Scientist: Which surface does the binder cover? The target is a cupin from Bacteroidota, possibly one domain of the protein, and the design is a 90-residue minibinder.

Target sequence: MESYELNEPGFFPFLIRDGWQVAKLNYIAEQHINNIQKIEVHQQTDEVFVLLKGSAVLIIADLQNEKPLFKIKSMQPLSVYNIPKGTWHNIAMEEGSEVLIVEKSNTHLHDVDYFELAPKDITNLKGEFFKS

Starting binder: MEKIKVIGASENTIEAYVDLPGDDYVLVYIYEKEDKDGIKYRVNVFDKNFKKLTDKKTAKEDEAVEFEFDGITIELPMEEVLEELEEYLQ

The predicted pose of the binder on its target:
């Protein structure tokens, strides 16, 4: 039996096996809503998110002709959320929050594309975040 | 004197902040919506900890939104916001 204590900020894929991996994402300033500057996509894997501690918001984007249209989902503690492959996304995290991630092994190394948000896209994203 | 600063704009969203006494500030998100009665602005105001201070305030161009901060009522004239938006876009 193996156990893991993962308290350092940032993304840490602590369990990588043939075909799957589990990672811990602890709050880091880059994931604060005021600091999000890009969205990402994985073409070969779904990405499962579980909120373990604190507050976080899943961000989904429909990216058409370099224009992202955002939807957000405030995560409920211990609920399981799946982001299907090919879906542009990010996660906005409150300080102290912790998230568990499950996806295909080595996705973070070989299966990620980014889209840098223009200033008006960032305004729209923040607008959706603060609308409700 | 209160100073509103626009720090972001899109087709339907204005992002701004208002400096307050004591190195405090509020975040202001303004959403333009047009209906049969003309253009209206929905205004959401948050403190620096993202706590919502307004309860679904709506204003026309010639109106103001009021909110409370530390027991003080603060008024935000929409025409001042739109003037700052115009400067921001230049």

Colleague: Mainly a helical stretch near the target's C-terminus, from T123 to K131, plus the loop around its H32. The binder meets it with a sheet and adjoining loops. All structures and outcomes here are computed, with predicted complexes judged at their interface, and none is measured.

Scientist: With the starting design as the reference, what do S10G in a binder loop and L27T in its third strand do?

Colleague: The candidate ranks better and becomes the reference. Glycine gives up serine's hydrogen bond to target N124, but the backbone of binder E11 now bonds to that residue. Binder F50 trades target I33 for N34, and position 27 has no lasting contact either way. Glycine may let the loop settle differently, though neither mutation is tested alone.

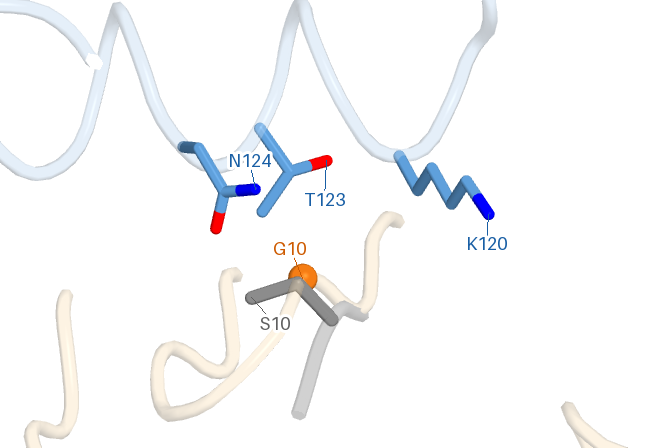
Binder S10G beside target K120, T123 and N124, with the old side chain gray, the new one orange and target residues blue. The close-ups each come from a single predicted structure, whose polar contacts are dashed; only those that persist from model to model count as bonds in the text.

Scientist: What about G10R, E11V, Y29K and F50I?

Colleague: That ranks far worse, with no reliable placement on the target. In the reference, binder E11 forms a salt bridge with target K67, and the rings of Y29 and F50 rest against target F130. Removing the acid and both rings could be costly, but the causes can't be separated.

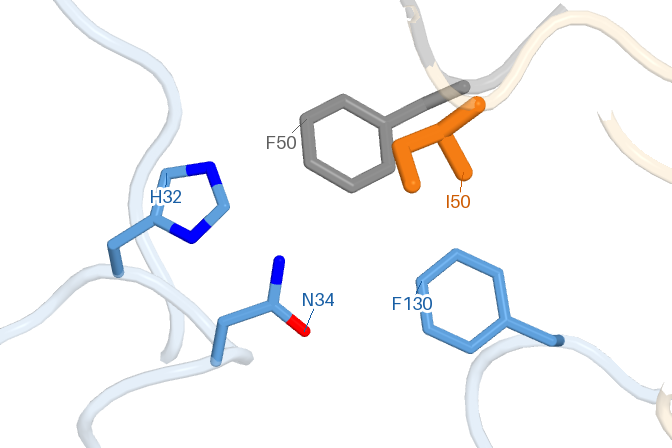
Binder F50I, laid onto the reference pose, with target H32, N34 and F130.

Scientist: And Y31L in the third strand, with F50Y in a loop?

Colleague: They are expected to reduce affinity greatly. Binder Y31 lies against target G127 and K131 and hydrogen-bonds to their backbone, whereas leucine only touches K131. Y50 gains a hydrogen bond to target N34 but leaves F130, and binder N44 loses its bond to K131. The new bond apparently cannot cover those losses.

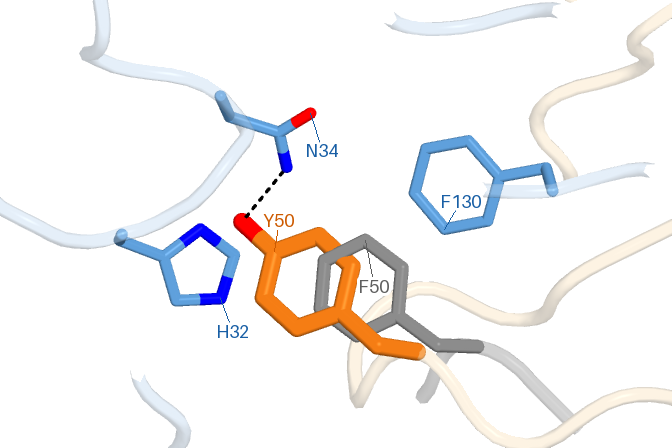
Binder F50Y with target H32, N34 and F130.

Scientist: How do R42K and N44I fare in the fourth strand?

Colleague: They rank worse. Binder R42 hydrogen-bonds to the target backbone at K131, and N44 does so at F130 and K131. Lysine keeps the charge but makes no stable contact, while isoleucine can only lean on K131. Binder K52 also loses its bond to target S132, and F50 leaves H32. This exposed backbone seems to favor polar partners.

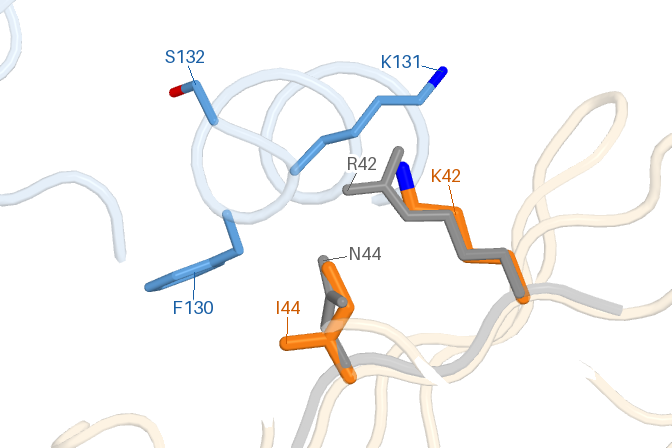
Binder N44I and R42K with target F130, K131 and S132.

Scientist: Suppose we take E11I in the loop and F46L in the fourth strand?

Colleague: Predicted affinity is greatly reduced. Isoleucine keeps the backbone bond to target N124, which needs no particular side chain, but cannot pair with K67. Leucine still touches target F130, though without a ring, and binder N44 loses its bond to K131. Either mutation could be responsible.

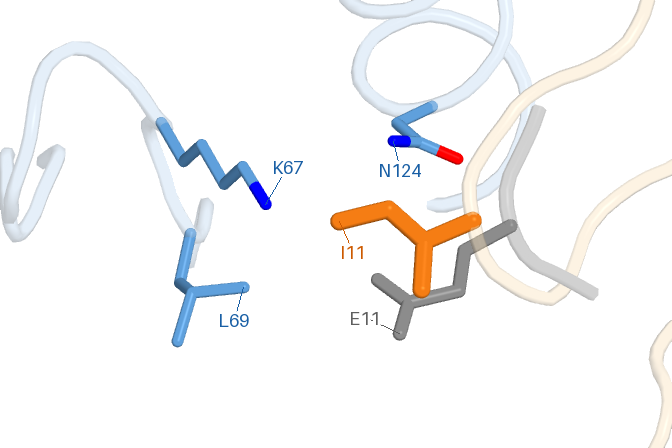
Binder E11I with target K67, L69 and N124.

Scientist: What happens with N12L in that loop and N44W?

Colleague: The candidate ranks far worse, and its binding position is uncertain. Binder N12 only grazes target N124, whereas N44 bonds to the backbone of F130 and K131. I suspect bulky tryptophan cannot stand in for that small amide, although N12L may contribute.

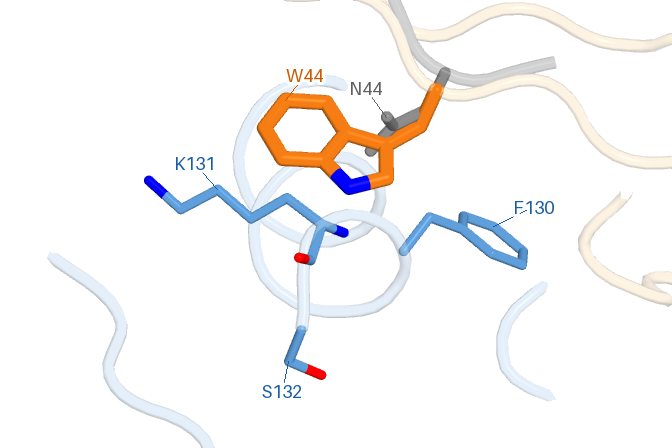
Binder N44W with target F130, K131 and S132.

Scientist: And G8A with A9P, in the first strand?

Colleague: Far worse in rank, with no dependable model of the complex. Both original residues merely brush target T123, so lost contacts explain little. Proline lacks a backbone NH and alanine is less flexible than glycine, so the strand itself may be distorted.

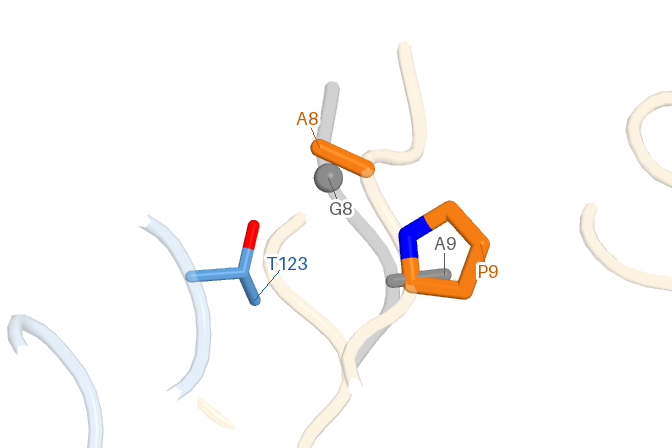
Binder G8A and A9P near target T123.

Scientist: How about E11P with Y29W?

Colleague: The pair ranks far worse, and the prediction cannot place it with confidence. Proline removes both the acid that pairs with target K67 and the backbone NH that could bond to N124. Tryptophan enlarges the ring facing target K126 and F130, but this candidate can't show whether it fits.

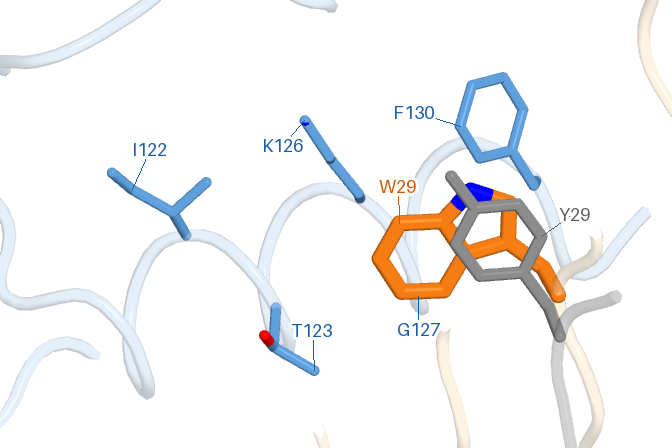
Binder Y29W with target I122, T123, K126, G127 and F130.

Scientist: What comes of A9R and Y31H?

Colleague: A large expected reduction in affinity. Arginine, like alanine, hardly reaches target K120 and T123. Histidine still lies against G127 and K131, but keeps the backbone bond only to G127, perhaps because it is shorter than tyrosine. Binder N44 also loses its bond to target F130, while K52 gains contact with S132.

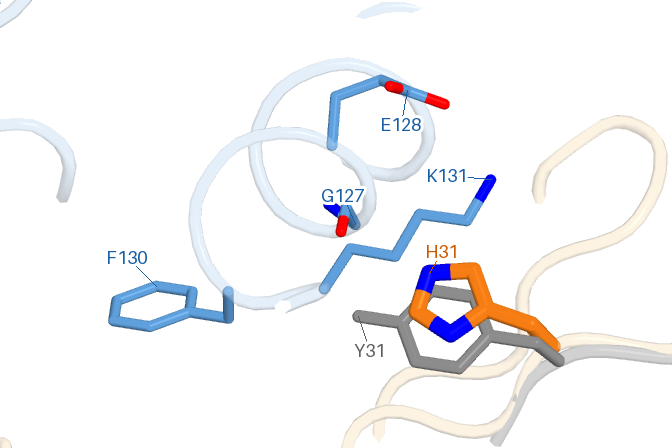
Binder Y31H with target G127, E128, F130 and K131.

Scientist: And Y31F with R42D?

Colleague: They rank far worse. Phenylalanine preserves the ring contact with target G127 and K131, but has no hydroxyl to bond to their backbone. Aspartate loses arginine's bond to K131, and its charge should suit backbone carbonyls poorly. Binder N44 lets go of target F130, and a new backbone bond from binder A9 to target T123 doesn't appear to compensate.

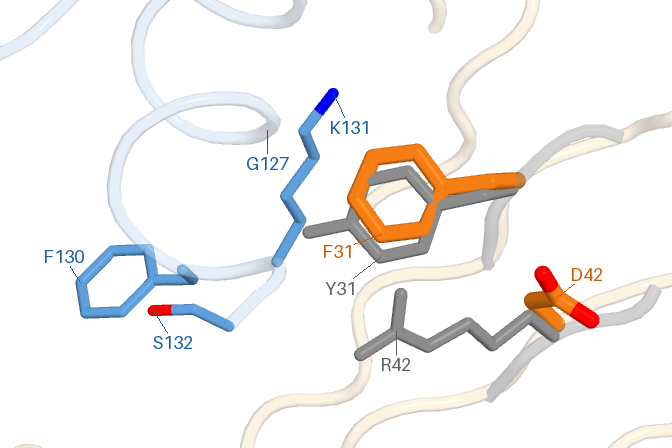
Binder Y31F and R42D with target G127, F130, K131 and S132.

Scientist: What about Y29F, Y31I, R42Q and F46Y across the sheet?

Colleague: Affinity is expected to be greatly reduced. Binder F29 keeps tyrosine's contacts, and Y46 adds a hydrogen bond to the backbone of target F130. However, positions 31, 42 and 44 all lose their bonds to the target backbone, which is the likeliest cost.

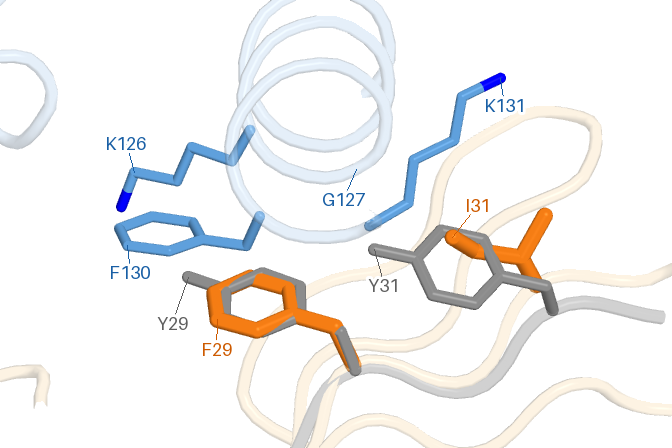
Binder Y31I and Y29F with target K126, G127, F130 and K131.

Scientist: Where do G10S, E11T, Y29V and Y31R leave us?

Colleague: With a far worse rank and no trustworthy docking. The binder gives up the acid facing target K67 and both tyrosines covering the helix from K126 to K131. Valine is small and arginine flexible, so probably neither replaces a flat ring, but the blame can't be divided.

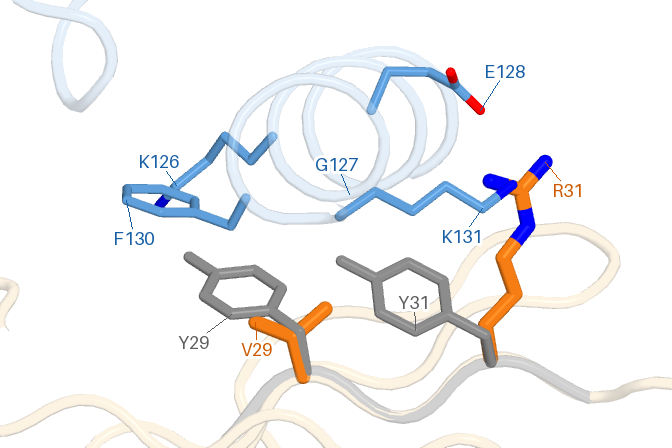
Binder Y31R and Y29V, laid onto the reference pose, with target K126, G127, E128, F130 and K131.

Scientist: And A9R, Y29H, R42H and F46L?

Colleague: This candidate ranks far worse, with no convincing bound arrangement. Binder Y29 and F46 both flank target F130 in the reference, and R42 bonds to K131. Shrinking all three may leave too little surface against the helix, though that is only an inference.

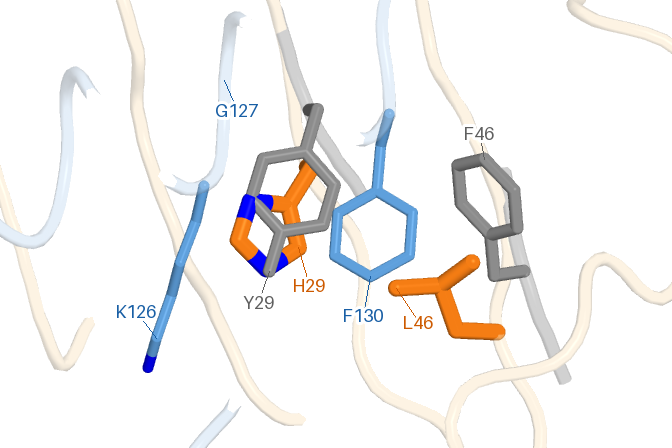
Binder Y29H and F46L with target K126, G127 and F130.

Scientist: What do E11D and Y29W give?

Colleague: They are expected to enhance affinity, and the candidate becomes the reference. Aspartate keeps the salt bridge to target K67 and the backbone bond to N124, then adds a salt bridge to K120 and a further hydrogen bond and close contact with N124. Tryptophan covers G127 as well as K126 and F130. Either may help, and the fit of tryptophan here suggests that proline was the trouble in the earlier pairing.

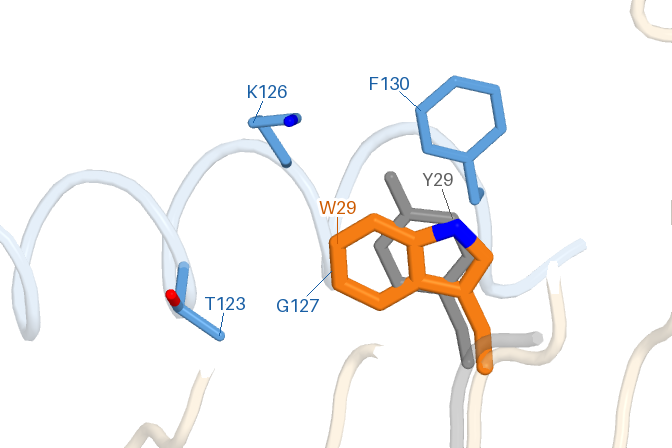
Binder Y29W with target T123, K126, G127 and F130.

Scientist: From there, how do A9Y and F46Q do?

Colleague: They rank worse. Tyrosine only skims target K120 and T123, as alanine does, and glutamine still touches F130, so the contacts don't explain the drop. A polar amide may simply be a poorer neighbor for that ring than phenylalanine.

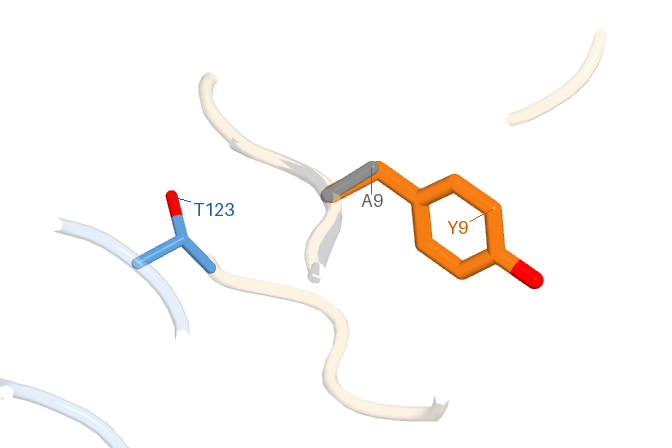
Binder A9Y near target T123.

Scientist: And W29F with Y31I?

Colleague: Expected affinity is reduced by a large margin. Binder F29 keeps target K126 and F130 but leaves G127. In this reference Y31 bonds to the backbone of G127, F130 and K131, while isoleucine merely touches K131. That fits the earlier candidates replacing Y31, although each has other mutations too.

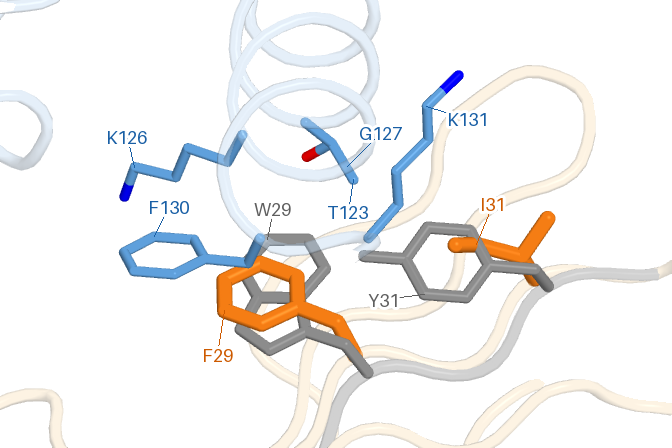
Binder W29F and Y31I with target T123, K126, G127, F130 and K131.

Scientist: What about V28A, W29Y, F50L and T54A?

Colleague: The candidate ranks better and takes over as the reference. The contacts don't show why. Restored Y29 keeps target K126 and F130 but drops G127, and L50 keeps F130 but drops H32. Binder positions 28 and 54, in the third and fifth strands, have no persistent target contact, so any effect there is presumably indirect.

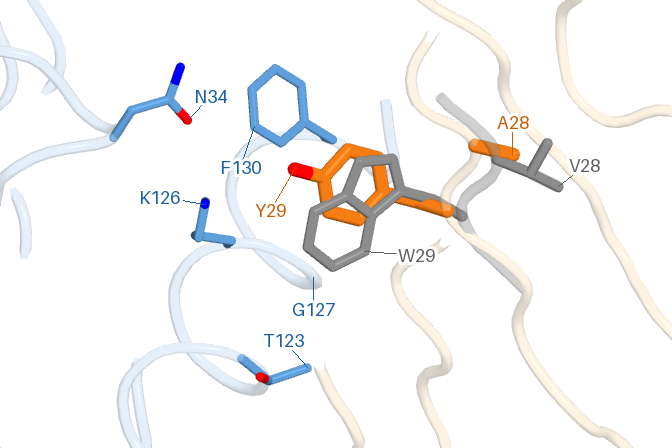
Binder W29Y and V28A with target N34, T123, K126, G127 and F130.

Scientist: And Y29F with L50Q?

Colleague: It ranks about the same, so the reference stands. Binder F29 touches target K126, G127 and F130, suggesting that the hydroxyl at 29 is dispensable. Glutamine stays against F130 and adds a hydrogen bond to target H32, with no net gain for the pair.

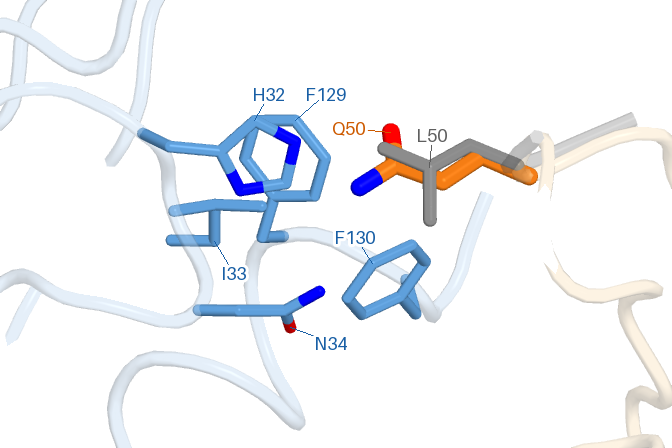
Binder L50Q with target H32, I33, N34, F129 and F130.

Scientist: Which design is best overall?

Colleague: The one carrying S10G, E11D, L27T, V28A, F50L and T54A, with tyrosine back at 29. It ranks far better than the start, and its interface is predicted with confidence, though whether it really binds is unknown.

Final binder: MEKIKVIGAGDNTIEAYVDLPGDDYVTAYIYEKEDKDGIKYRVNVFDKNLKKLADKKTAKEDEAVEFEFDGITIELPMEEVLEELEEYLQ

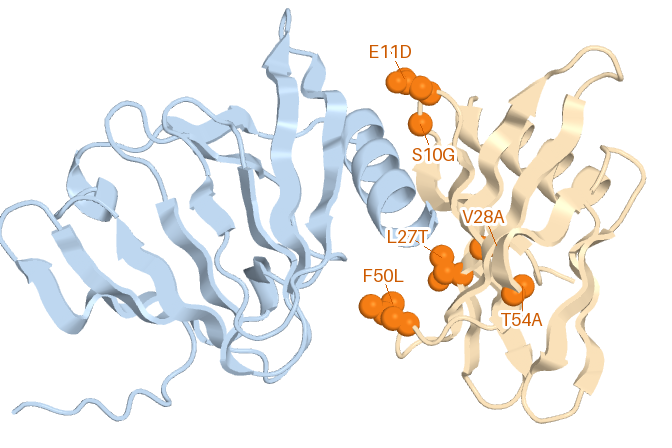
The final complex, with the target pale blue, the binder pale orange and side chains that differ from the start as orange spheres.

Scientist: So what does this target want from a binder?

Colleague: The predictions favor polar partners for its exposed helical backbone: binder Y31, with both ring and hydroxyl, at target G127 and K131, and N44 at F130 and K131. Binder K52 adds a bond to target S132. Around target F130 they favor an aromatic at binder 29, whether tyrosine, tryptophan or phenylalanine, and phenylalanine at 46. Position 50 is more tolerant, accepting leucine or glutamine.

They also favor acids facing the target's lysines, with binder D11 reaching K67 and K120 and E15 pairing with K126, while T13 rests against target T123. Since the mutations always come in groups, the cautions are inferences: avoid replacing Y31, putting hydrophobic bulk at 44, removing the acid at 11 or placing proline at 9 or 11. Candidates replacing R42 also rank worse, though it is not among the final design's steady contacts.